Improving an antibody Fv against a MoaD/ThiS family protein

The target is a bacterial MoaD/ThiS family protein, one of the small sulfur-carrier proteins with a ubiquitin-like fold. Every structure and every outcome in these notes is computed, not measured, so each statement about binding is a prediction. Residues are counted sequentially along each chain, not by an antibody numbering scheme.

Target sequence: MNDTVDQTVEVKVELFGRARIAADRREVTVVVPNRAGARDVAAALLESCPELEGLAVLEDGSGLLESYTLNLNGTTFIGESPVPIEPGDTLLLFSSQAGG

Starting binder, heavy chain (HC) and light chain (LC): VH: QVQLQQSDAELVKPGASVKISCKASGYTFILYLMHWVKQKPEQGLEWIGYIYPDDGYTKYNEKFKGKATLTADKSSSTAYMQLNSLTSEDSAVYFCKMDQLYYWGQGTTLTVSS VL: DIVMTQSQKFMSTSLGNRVSVTCKASQNIDDELAWFQQKPGQSPKTLIYSASTRFSGVPDRFTGSGSGTDFTLTINNVQSEDLAEYFCQQDRTLPDTFGGGTKLEIK

Predicted starting complex, target first:
Amino acid sequence: MNDTVDQTVEVKVELFGRARIAADRREVTVVVPNRAGARDVAAALLESCPELEGLAVLEDGSGLLESYTLNLNGTTFIGESPVPIEPGDTLLLFSSQAGG
Amino acid sequence: QVQLQQSDAELVKPGASVKISCKASGYTFILYLMHWVKQKPEQGLEWIGYIYPDDGYTKYNEKFKGKATLTADKSSSTAYMQLNSLTSEDSAVYFCKMDQLYYWGQGTTLTVSS
Amino acid sequence: DIVMTQSQKFMSTSLGNRVSVTCKASQNIDDELAWFQQKPGQSPKTLIYSASTRFSGVPDRFTGSGSGTDFTLTINNVQSEDLAEYFCQQDRTLPDTFGGGTKLEIK
Repeated sequence: MNDTVDQTVEVKVELFGRARIAADRREVTVVVPNRAGARDVAAALLESCPELEGLAVLEDGSGLLESYTLNLNGTTFIGESPVPIEPGDTLLLFSSQAGG
Repeated sequence: QVQLQQSDAELVKPGASVKISCKASGYTFILYLMHWVKQKPEQGLEWIGYIYPDDGYTKYNEKFKGKATLTADKSSSTAYMQLNSLTSEDSAVYFCKMDQLYYWGQGTTLTVSS
Repeated sequence: DIVMTQSQKFMSTSLGNRVSVTCKASQNIDDELAWFQQKPGQSPKTLIYSASTRFSGVPDRFTGSGSGTDFTLTINNVQSEDLAEYFCQQDRTLPDTFGGGTKLEIK
């Protein structure tokens, strides 16, 4: 039994909209806990892709801007409550500012 | 099902301008960047640029700055590429292509002939 | 600009054989490489993206491999409908750039 050892996983984050433009990449690879919420992913994104600071990720790294949403494999929105993240999973980072 | 339907072939004189359209269906048009690609007969493919339809942001290959102008109409889910000051070097097949999901339009042949 | 080189411009094979189409990038592009198939008079069709992920509906006899600078499209059990030109494309760094293509002939 792992007493207090947290495990991490590499996962791809696909970037859409202004995040896609700012990063100049379709995706980035981040390292997150194997149970991760939006705050964990935001921190990992800032580490891997500082271009997202103040755009999709809050300047202090504490979370996503409210105008952005995070989705697991196109099926599950990721909020504050951690969800299992497995090798081979893909996260999707959307801007919710459609029409604007 | 995703479809990118491009406008019909064009035959134009040197010095003219042309506007090629790419009508998207089967997905959320403003979510994805739309790319444009040039293919000359028996030559490779060249990336022209992209547009983000949500806000009209564009990025161009330096080779095509001043030659191509990309626009989009959100209400009709249609992307456009205007080509100016046409010469025989602009004769090619032009494709629109989605950034992610990798779907291609059927191509629009442009022939510039005197 | 990242130069994508497909050193094999023409390849000839027989039905049922295995062929490998190669693509080399002038600098590291990680796994951000796609393979396209183009038949005469048609638009390109995506076979592989992210170096090794098959696009929806692509037969499993098409496989992609490699990372960094050296990439390979392998076609196992070649079929008559595989007569086409094959292009690689990098999308790691703008401008996106394409290989010069490899024409596959079936004898």

In the starting model, HC covers the target's Phe16, Gly17, Arg18, Arg20 and Ile21, mostly with Leu and Tyr side chains. HC Asp55 pairs with target Arg18, and HC Asp99 with target Arg20 and Arg26. LC sits over a charged patch: its Asp31, Glu32 and Asp91 form salt bridges with target Lys12, Arg25 and Arg26. Two spots look awkward, with HC Lys97 near target Arg26 and LC Arg92 near target Arg25. This design is the first baseline, and each candidate below is built on the baseline of its moment.

1. The candidate combines HC Leu33Met, HC Asp55Ser and LC Leu94Phe. In the baseline, HC Leu33 (CDR-H1) packs against target Arg20 and Ile21, HC Asp55 (CDR-H2) forms a salt bridge with target Arg18, and LC Leu94 (CDR-L3) lies against target Asp24. With these changes, the predicted hold on the target loosens greatly, and the baseline stands. The model gives no reliable placement for the new side chains. One likely factor is that serine carries no charge to pair with Arg18, but the three changes cannot be separated.

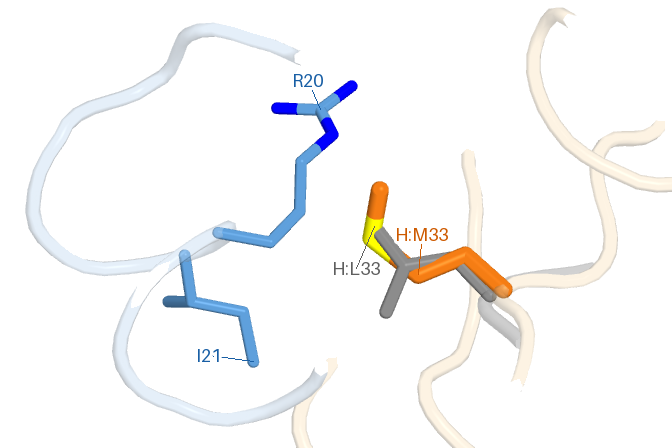
HC Leu33Met laid onto the earlier design's pose, with the old side chain in gray, the new one in orange and target Arg20 and Ile21 in blue. Here and below, any dashes link polar atoms that lie close in one sampled model; the discussion ignores those that don't recur across predictions.

2. Here the changes are HC Leu31Ile and LC Leu94Ser. HC Leu31 (CDR-H1) packs on target Phe16 and Phe94, and LC Leu94 on target Asp24. Predicted binding to the target moves upward, a plain gain, and this candidate becomes the baseline. HC Ile31 keeps Phe16 but drops Phe94. LC Ser94 hydrogen-bonds to Asp24 through both backbone and side chain, HC Lys59 gains a salt bridge with the same Asp24, and HC Tyr50 now packs on Ile21. A polar residue probably suits the acidic Asp24 better than leucine does, though the pair was tested together.

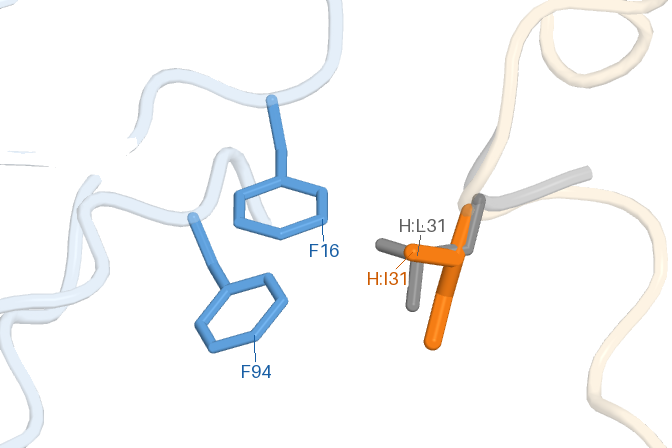
HC Leu31Ile beside target Phe16 and Phe94.

3. HC Tyr52Ile comes with LC Asp91Phe. HC Tyr52 (CDR-H2) packs on target Gly17 and Ile21, while LC Asp91 (CDR-L3) forms a salt bridge with target Arg26. Predicted affinity shows a steep decline from the baseline, which is kept. No trustworthy pose emerges, so the new contacts cannot be read. The candidate gives up both an aromatic ring and a negative charge, and either loss may matter.

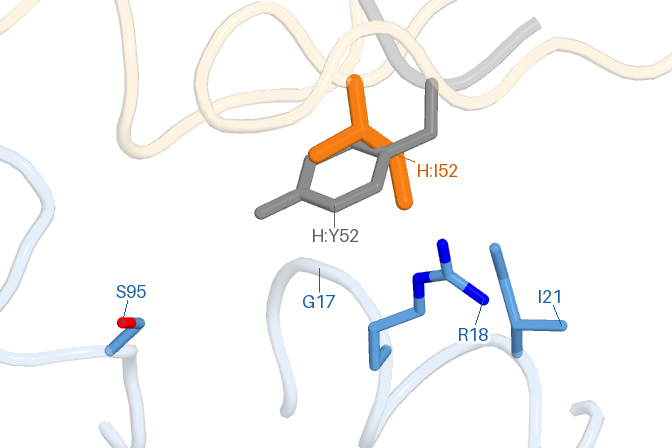
HC Tyr52Ile beside target Gly17, Arg18, Ile21 and Ser95.

4. This candidate carries HC Asp54Tyr and LC Thr93Asn. Both old residues sit at the margin: HC Asp54 (CDR-H2) grazes target Gln97 and Ala98, and LC Thr93 (CDR-L3) grazes target Asp24. Predicted binding moves in neither direction, so the baseline remains. HC Tyr54 now packs properly on Gln97 and Ala98, while LC Asn93 still only grazes Asp24. The contacts do not explain why the added packing brings no predicted gain.

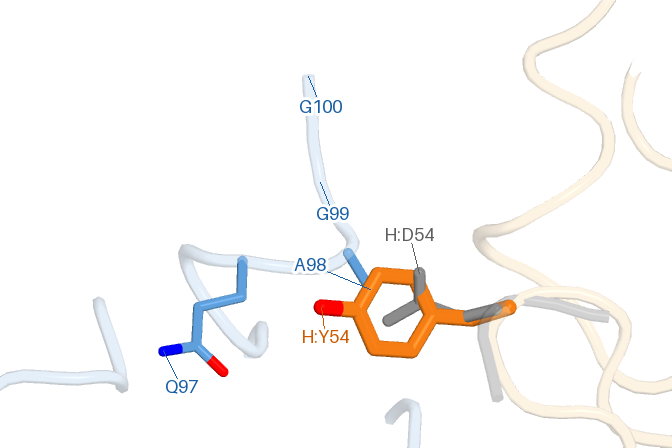
HC Asp54Tyr beside target Gln97, Ala98, Gly99 and Gly100.

5. The changes are HC Ile31Met and LC Phe55His. HC Ile31 packs on target Phe16; LC Phe55 (CDR-L2) has no lasting contact with the target. With both in place, the modelled hold on the target is essentially unchanged, and the baseline is retained. HC Met31 touches Phe16 and Gly17 only lightly, and LC His55 stays clear of the target. Methionine is also nonpolar, which may be why the swap is tolerated.

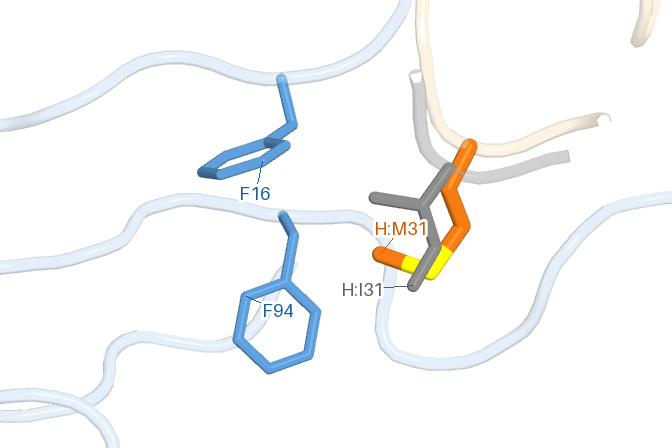
HC Ile31Met beside target Phe16 and Phe94.

6. Three HC changes arrive together: Asp54Leu, Tyr57Val and Gln100Val. HC Asp54 is marginal, HC Tyr57 (CDR-H2) packs on target Arg18 and Ile21, and HC Gln100 (CDR-H3) packs on target Phe16 and Arg26. Predicted affinity falls far below the baseline, which carries on. The model cannot place the altered loops with confidence. Valine offers neither the ring of Tyr57 nor the polar group of Gln100, a plausible but unseparated cause.

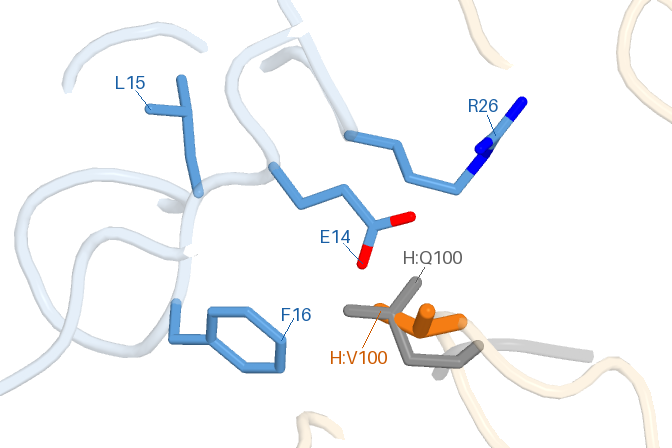
HC Gln100Val beside target Glu14, Leu15, Phe16 and Arg26.

7. HC Tyr52Asp is paired with LC Ser50Gly. HC Tyr52 again packs on target Gly17 and Ile21, and LC Ser50 (CDR-L2) has no steady contact with the target. Predicted binding goes sharply downward; the baseline stays. Neither new residue has a dependable pose. A small charged side chain is likely a poor replacement for a tyrosine ring beside the nonpolar Ile21.

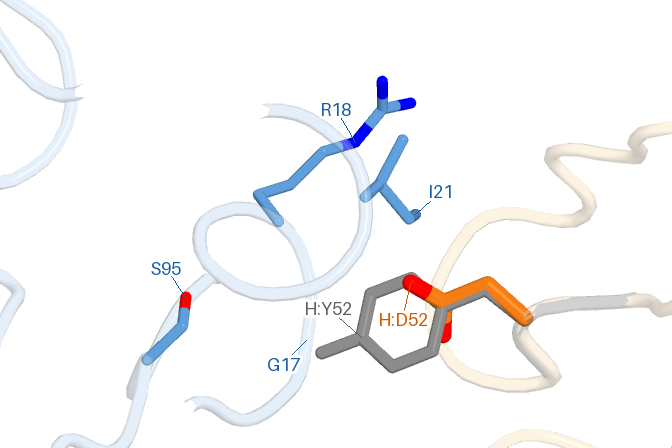
HC Tyr52Asp laid onto the earlier design's pose, beside target Gly17, Arg18, Ile21 and Ser95.

8. The candidate joins HC Ile31Leu, HC Tyr32Lys and HC Asp55Phe. HC Ile31 and Tyr32, neighbors in CDR-H1, both pack on target Phe16, and HC Asp55 holds its salt bridge with target Arg18. With these changes, the hold is predicted to loosen severely, so the baseline is not replaced. No firm pose is available. Phenylalanine cannot form a salt bridge with Arg18, which probably contributes; the share due to Lys32 is unknown.

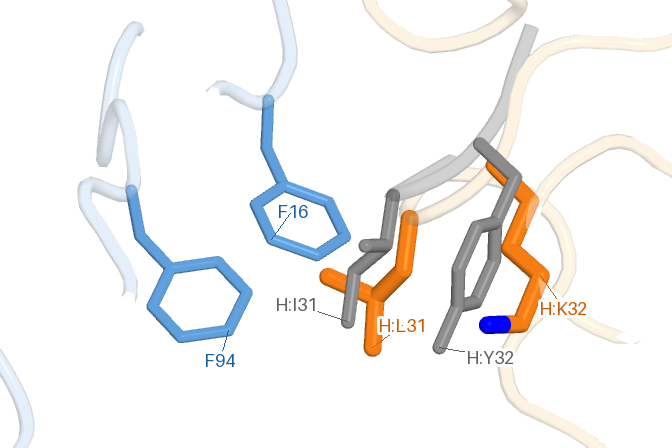
HC Ile31Leu and Tyr32Lys laid onto the earlier design's pose, beside target Phe16 and Phe94.

9. HC Tyr52Asp returns, now with HC Asp55Phe and LC Ser50Thr. The old contacts are as before: HC Tyr52 on target Gly17 and Ile21, HC Asp55 paired with target Arg18, LC Ser50 without a steady partner. The computed affinity drops far below that of the baseline, which holds its place. This time the contacts can be read. HC Asp52 keeps Ile21 but loses Gly17, and HC Phe55 packs on Arg18 without a salt bridge. HC Tyr57 also lets go of Arg18, and LC Ser94 loses its side-chain hydrogen bond to Asp24. Packing on Arg18 probably does not make up for the lost charge pair.

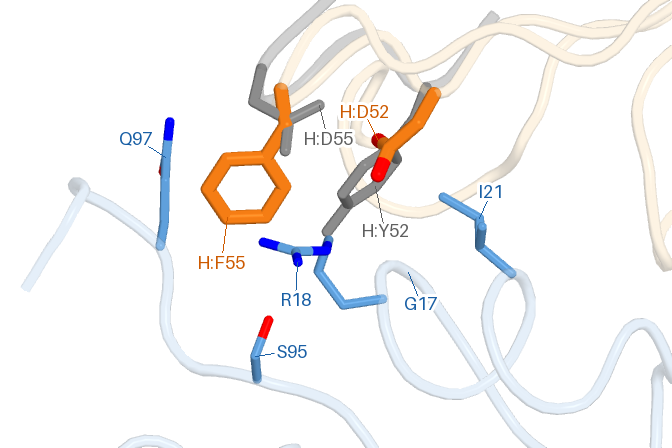
HC Tyr52Asp and Asp55Phe beside target Gly17, Arg18, Ile21, Ser95 and Gln97.

10. HC Tyr52Asp is tried once more, with LC Asp31Asn. HC Tyr52 packs as described, and LC Asp31 (CDR-L1) forms a salt bridge with target Lys12 while sitting close to the like-charged Glu27. Predicted binding heads strongly downward, leaving the baseline in place. No pose can be relied on. Asparagine would ease the repulsion from Glu27 but has no charge for Lys12, so both changes may cost something.

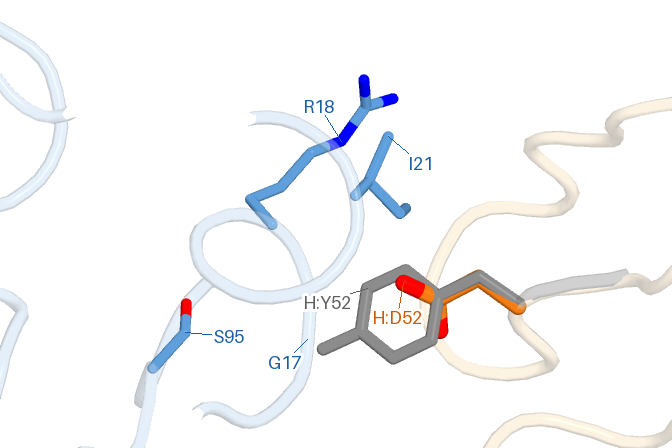
HC Tyr52Asp laid onto the earlier design's pose, beside target Gly17, Arg18, Ile21 and Ser95.

11. Two conservative HC changes are combined, Leu33Ile and Asp55Glu. HC Leu33 packs on target Arg20 and Ile21, and HC Asp55 pairs with target Arg18. The hold is predicted to loosen, plainly but less drastically than in the collapses above, and the baseline is kept. HC Glu55 preserves the salt bridge and also packs on Arg18, yet HC Ile33 loses Ile21. HC Ile31, Tyr50 and Tyr57 lose their packing on Phe16, Ile21 and Arg18 respectively. Keeping the charge is apparently not enough when the nonpolar packing around it thins.

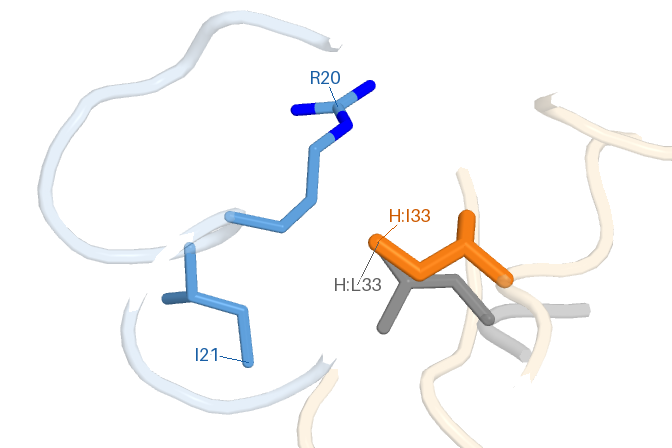
HC Leu33Ile beside target Arg20 and Ile21.

12. HC Leu33Trp is joined by HC Asp99Leu. HC Leu33 has the same packing role, and HC Asp99 (CDR-H3) forms a salt bridge with target Arg20. Predicted affinity declines heavily from the baseline, which remains. The new side chains have no credible placement. Leucine cannot replace the charge pairing with Arg20, and tryptophan is much bulkier than leucine; either could be responsible.

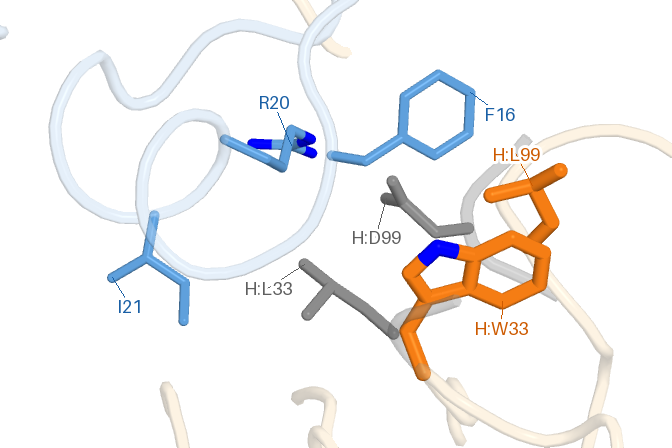
HC Leu33Trp and Asp99Leu laid onto the earlier design's pose, beside target Phe16, Arg20 and Ile21.

13. The changes are HC Tyr32Leu and LC Asp91Gly. HC Tyr32 packs on target Phe16, and LC Asp91 forms a salt bridge with target Arg26. Predicted binding shows no real movement, and the baseline continues. HC Leu32 still packs on Phe16. LC Gly91 reaches Arg26 by a backbone hydrogen bond, while LC Asp96 picks up a salt bridge with that arginine. HC Ile30 gains packing on Phe16 and Phe94, but HC Ile31 and Gln100 lose packing, and LC Ser94 loses its side-chain hydrogen bond. The negative charge at LC Asp96 may stand in for the one removed.

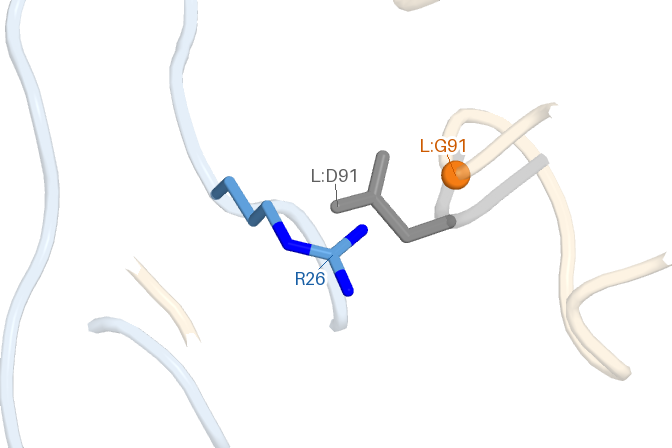
LC Asp91Gly beside target Arg26.

14. This candidate changes only LC: Glu32Asp and Asp96Tyr. LC Glu32 (CDR-L1) forms a salt bridge with target Arg25 but lies near the like-charged Glu27; LC Asp96 (CDR-L3) has no steady contact in the baseline. With these changes, the hold is predicted to tighten plainly, and the candidate becomes the new baseline. LC Asp32 keeps both the salt bridge and the nearby like charge. LC Tyr96 forms hydrogen bonds with Arg20 and Asp24, including one to the Asp24 backbone. The new polar contacts of Tyr96 probably help, though no variant isolates them.

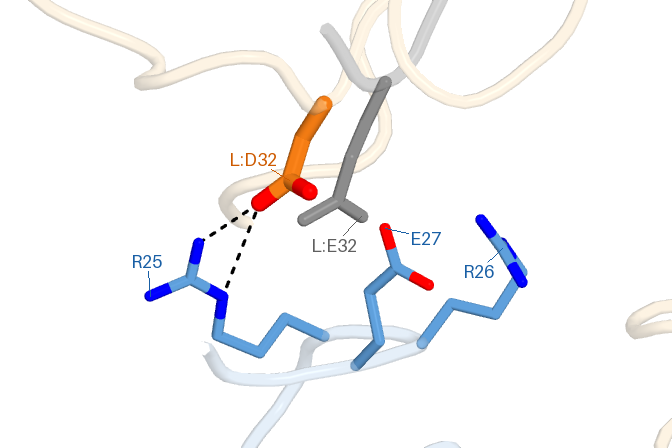
LC Glu32Asp beside target Arg25, Arg26 and Glu27.

15. HC Gln100Asn is combined with LC Tyr49Leu and LC Phe55His. HC Gln100 packs on target Phe16 and Arg26, and its side chain hydrogen-bonds to the backbone of target Leu15. LC Tyr49, a framework residue, only skims Arg26, and LC Phe55 has no steady contact. Predicted affinity improves plainly on the baseline, and this candidate takes over. HC Asn100 keeps only Phe16, and HC Tyr102 loses a hydrogen bond to Arg26. In exchange, LC Leu49 packs on Arg26 and LC Tyr96 on Asp24. With contacts both won and lost, the model does not show clearly where the gain comes from.

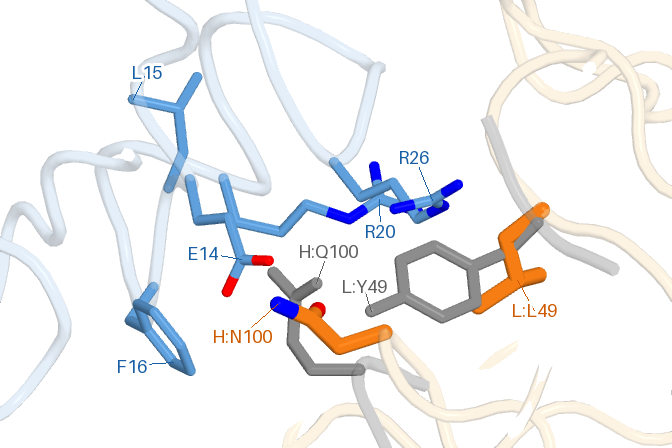
HC Gln100Asn and LC Tyr49Leu beside target Glu14, Leu15, Phe16, Arg20 and Arg26.

16. HC Asn100Trp is paired with LC Ser94His. HC Asn100 packs on target Phe16, and LC Ser94 hydrogen-bonds to target Asp24 through backbone and side chain. Predicted binding turns steeply downward, and the baseline is unchanged. HC Trp100 packs on Glu14 and Phe16 and gains a backbone hydrogen bond to Arg26. LC His94, however, keeps only the side-chain bond to Asp24. Salt bridges from HC Lys59 to Asp24 and from LC Asp30 to Arg25 disappear, as does the packing of LC Tyr96. The bulk of tryptophan may disturb its surroundings, but histidine could share the blame.

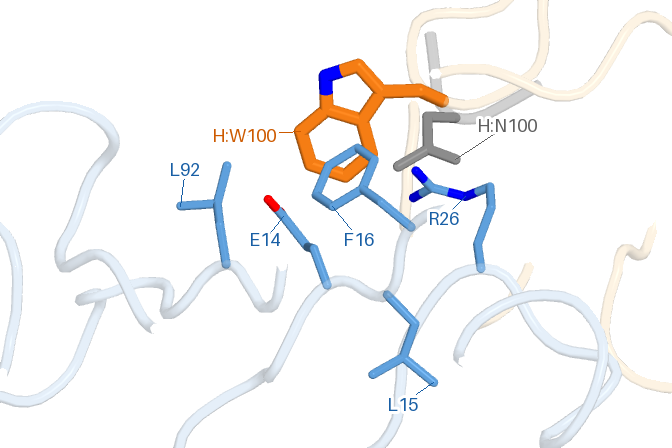
HC Asn100Trp beside target Glu14, Leu15, Phe16, Arg26 and Leu92.

The overall best is the candidate from paragraph 15, predicted to bind far better than the starting design.

Final binder, HC and LC: VH: QVQLQQSDAELVKPGASVKISCKASGYTFIIYLMHWVKQKPEQGLEWIGYIYPDDGYTKYNEKFKGKATLTADKSSSTAYMQLNSLTSEDSAVYFCKMDNLYYWGQGTTLTVSS VL: DIVMTQSQKFMSTSLGNRVSVTCKASQNIDDDLAWFQQKPGQSPKTLILSASTRHSGVPDRFTGSGSGTDFTLTINNVQSEDLAEYFCQQDRTSPYTFGGGTKLEIK

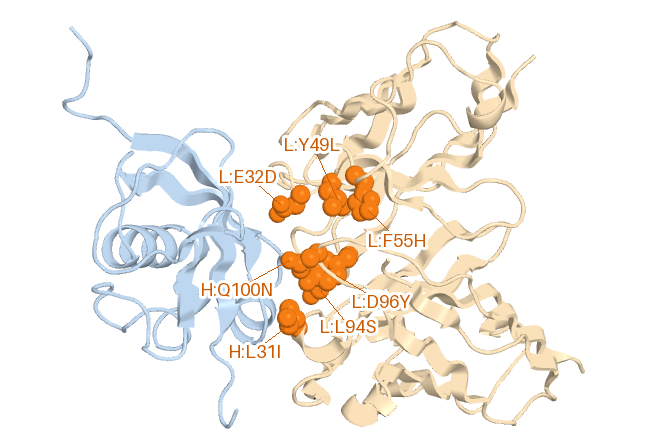
The whole final complex, with the target in pale blue, the binder in pale orange and the side chains that differ from the start as orange spheres.

What does this target want from a binder? The predictions favor a nonpolar and aromatic HC surface over Phe16, Gly17 and Ile21, ringed by acidic residues that answer the target's arginines. HC Tyr52 has the most consistent case: isoleucine once and aspartate three times all accompany large predicted losses, though never alone. HC Leu33 is best left as leucine, since methionine, isoleucine and tryptophan all appear in weaker candidates. HC Asp55 should stay aspartate for Arg18; serine and phenylalanine remove the charge, and even glutamate comes with a loss.

Other places give more room. HC position 31 accepts isoleucine or methionine, and HC position 32 accepts leucine, so a nonpolar side chain seems to be enough near Phe16. At HC position 100, asparagine sits in the best design, while valine and tryptophan appear only in large declines.

On LC, the predictions favor acidic residues at 31 and 32 for Lys12 and Arg25, serine at 94 and tyrosine at 96 for Asp24, and leucine at 49 against Arg26. LC Asp91 looks replaceable by glycine, at least when another contact reaches Arg26. What to avoid, as far as these predictions go, is giving up HC acidic charges that face arginines, trading the Tyr52 ring for something small, and forcing bulk into HC 33 or 100. Because every candidate carried at least two changes, testing these changes singly is the natural next step.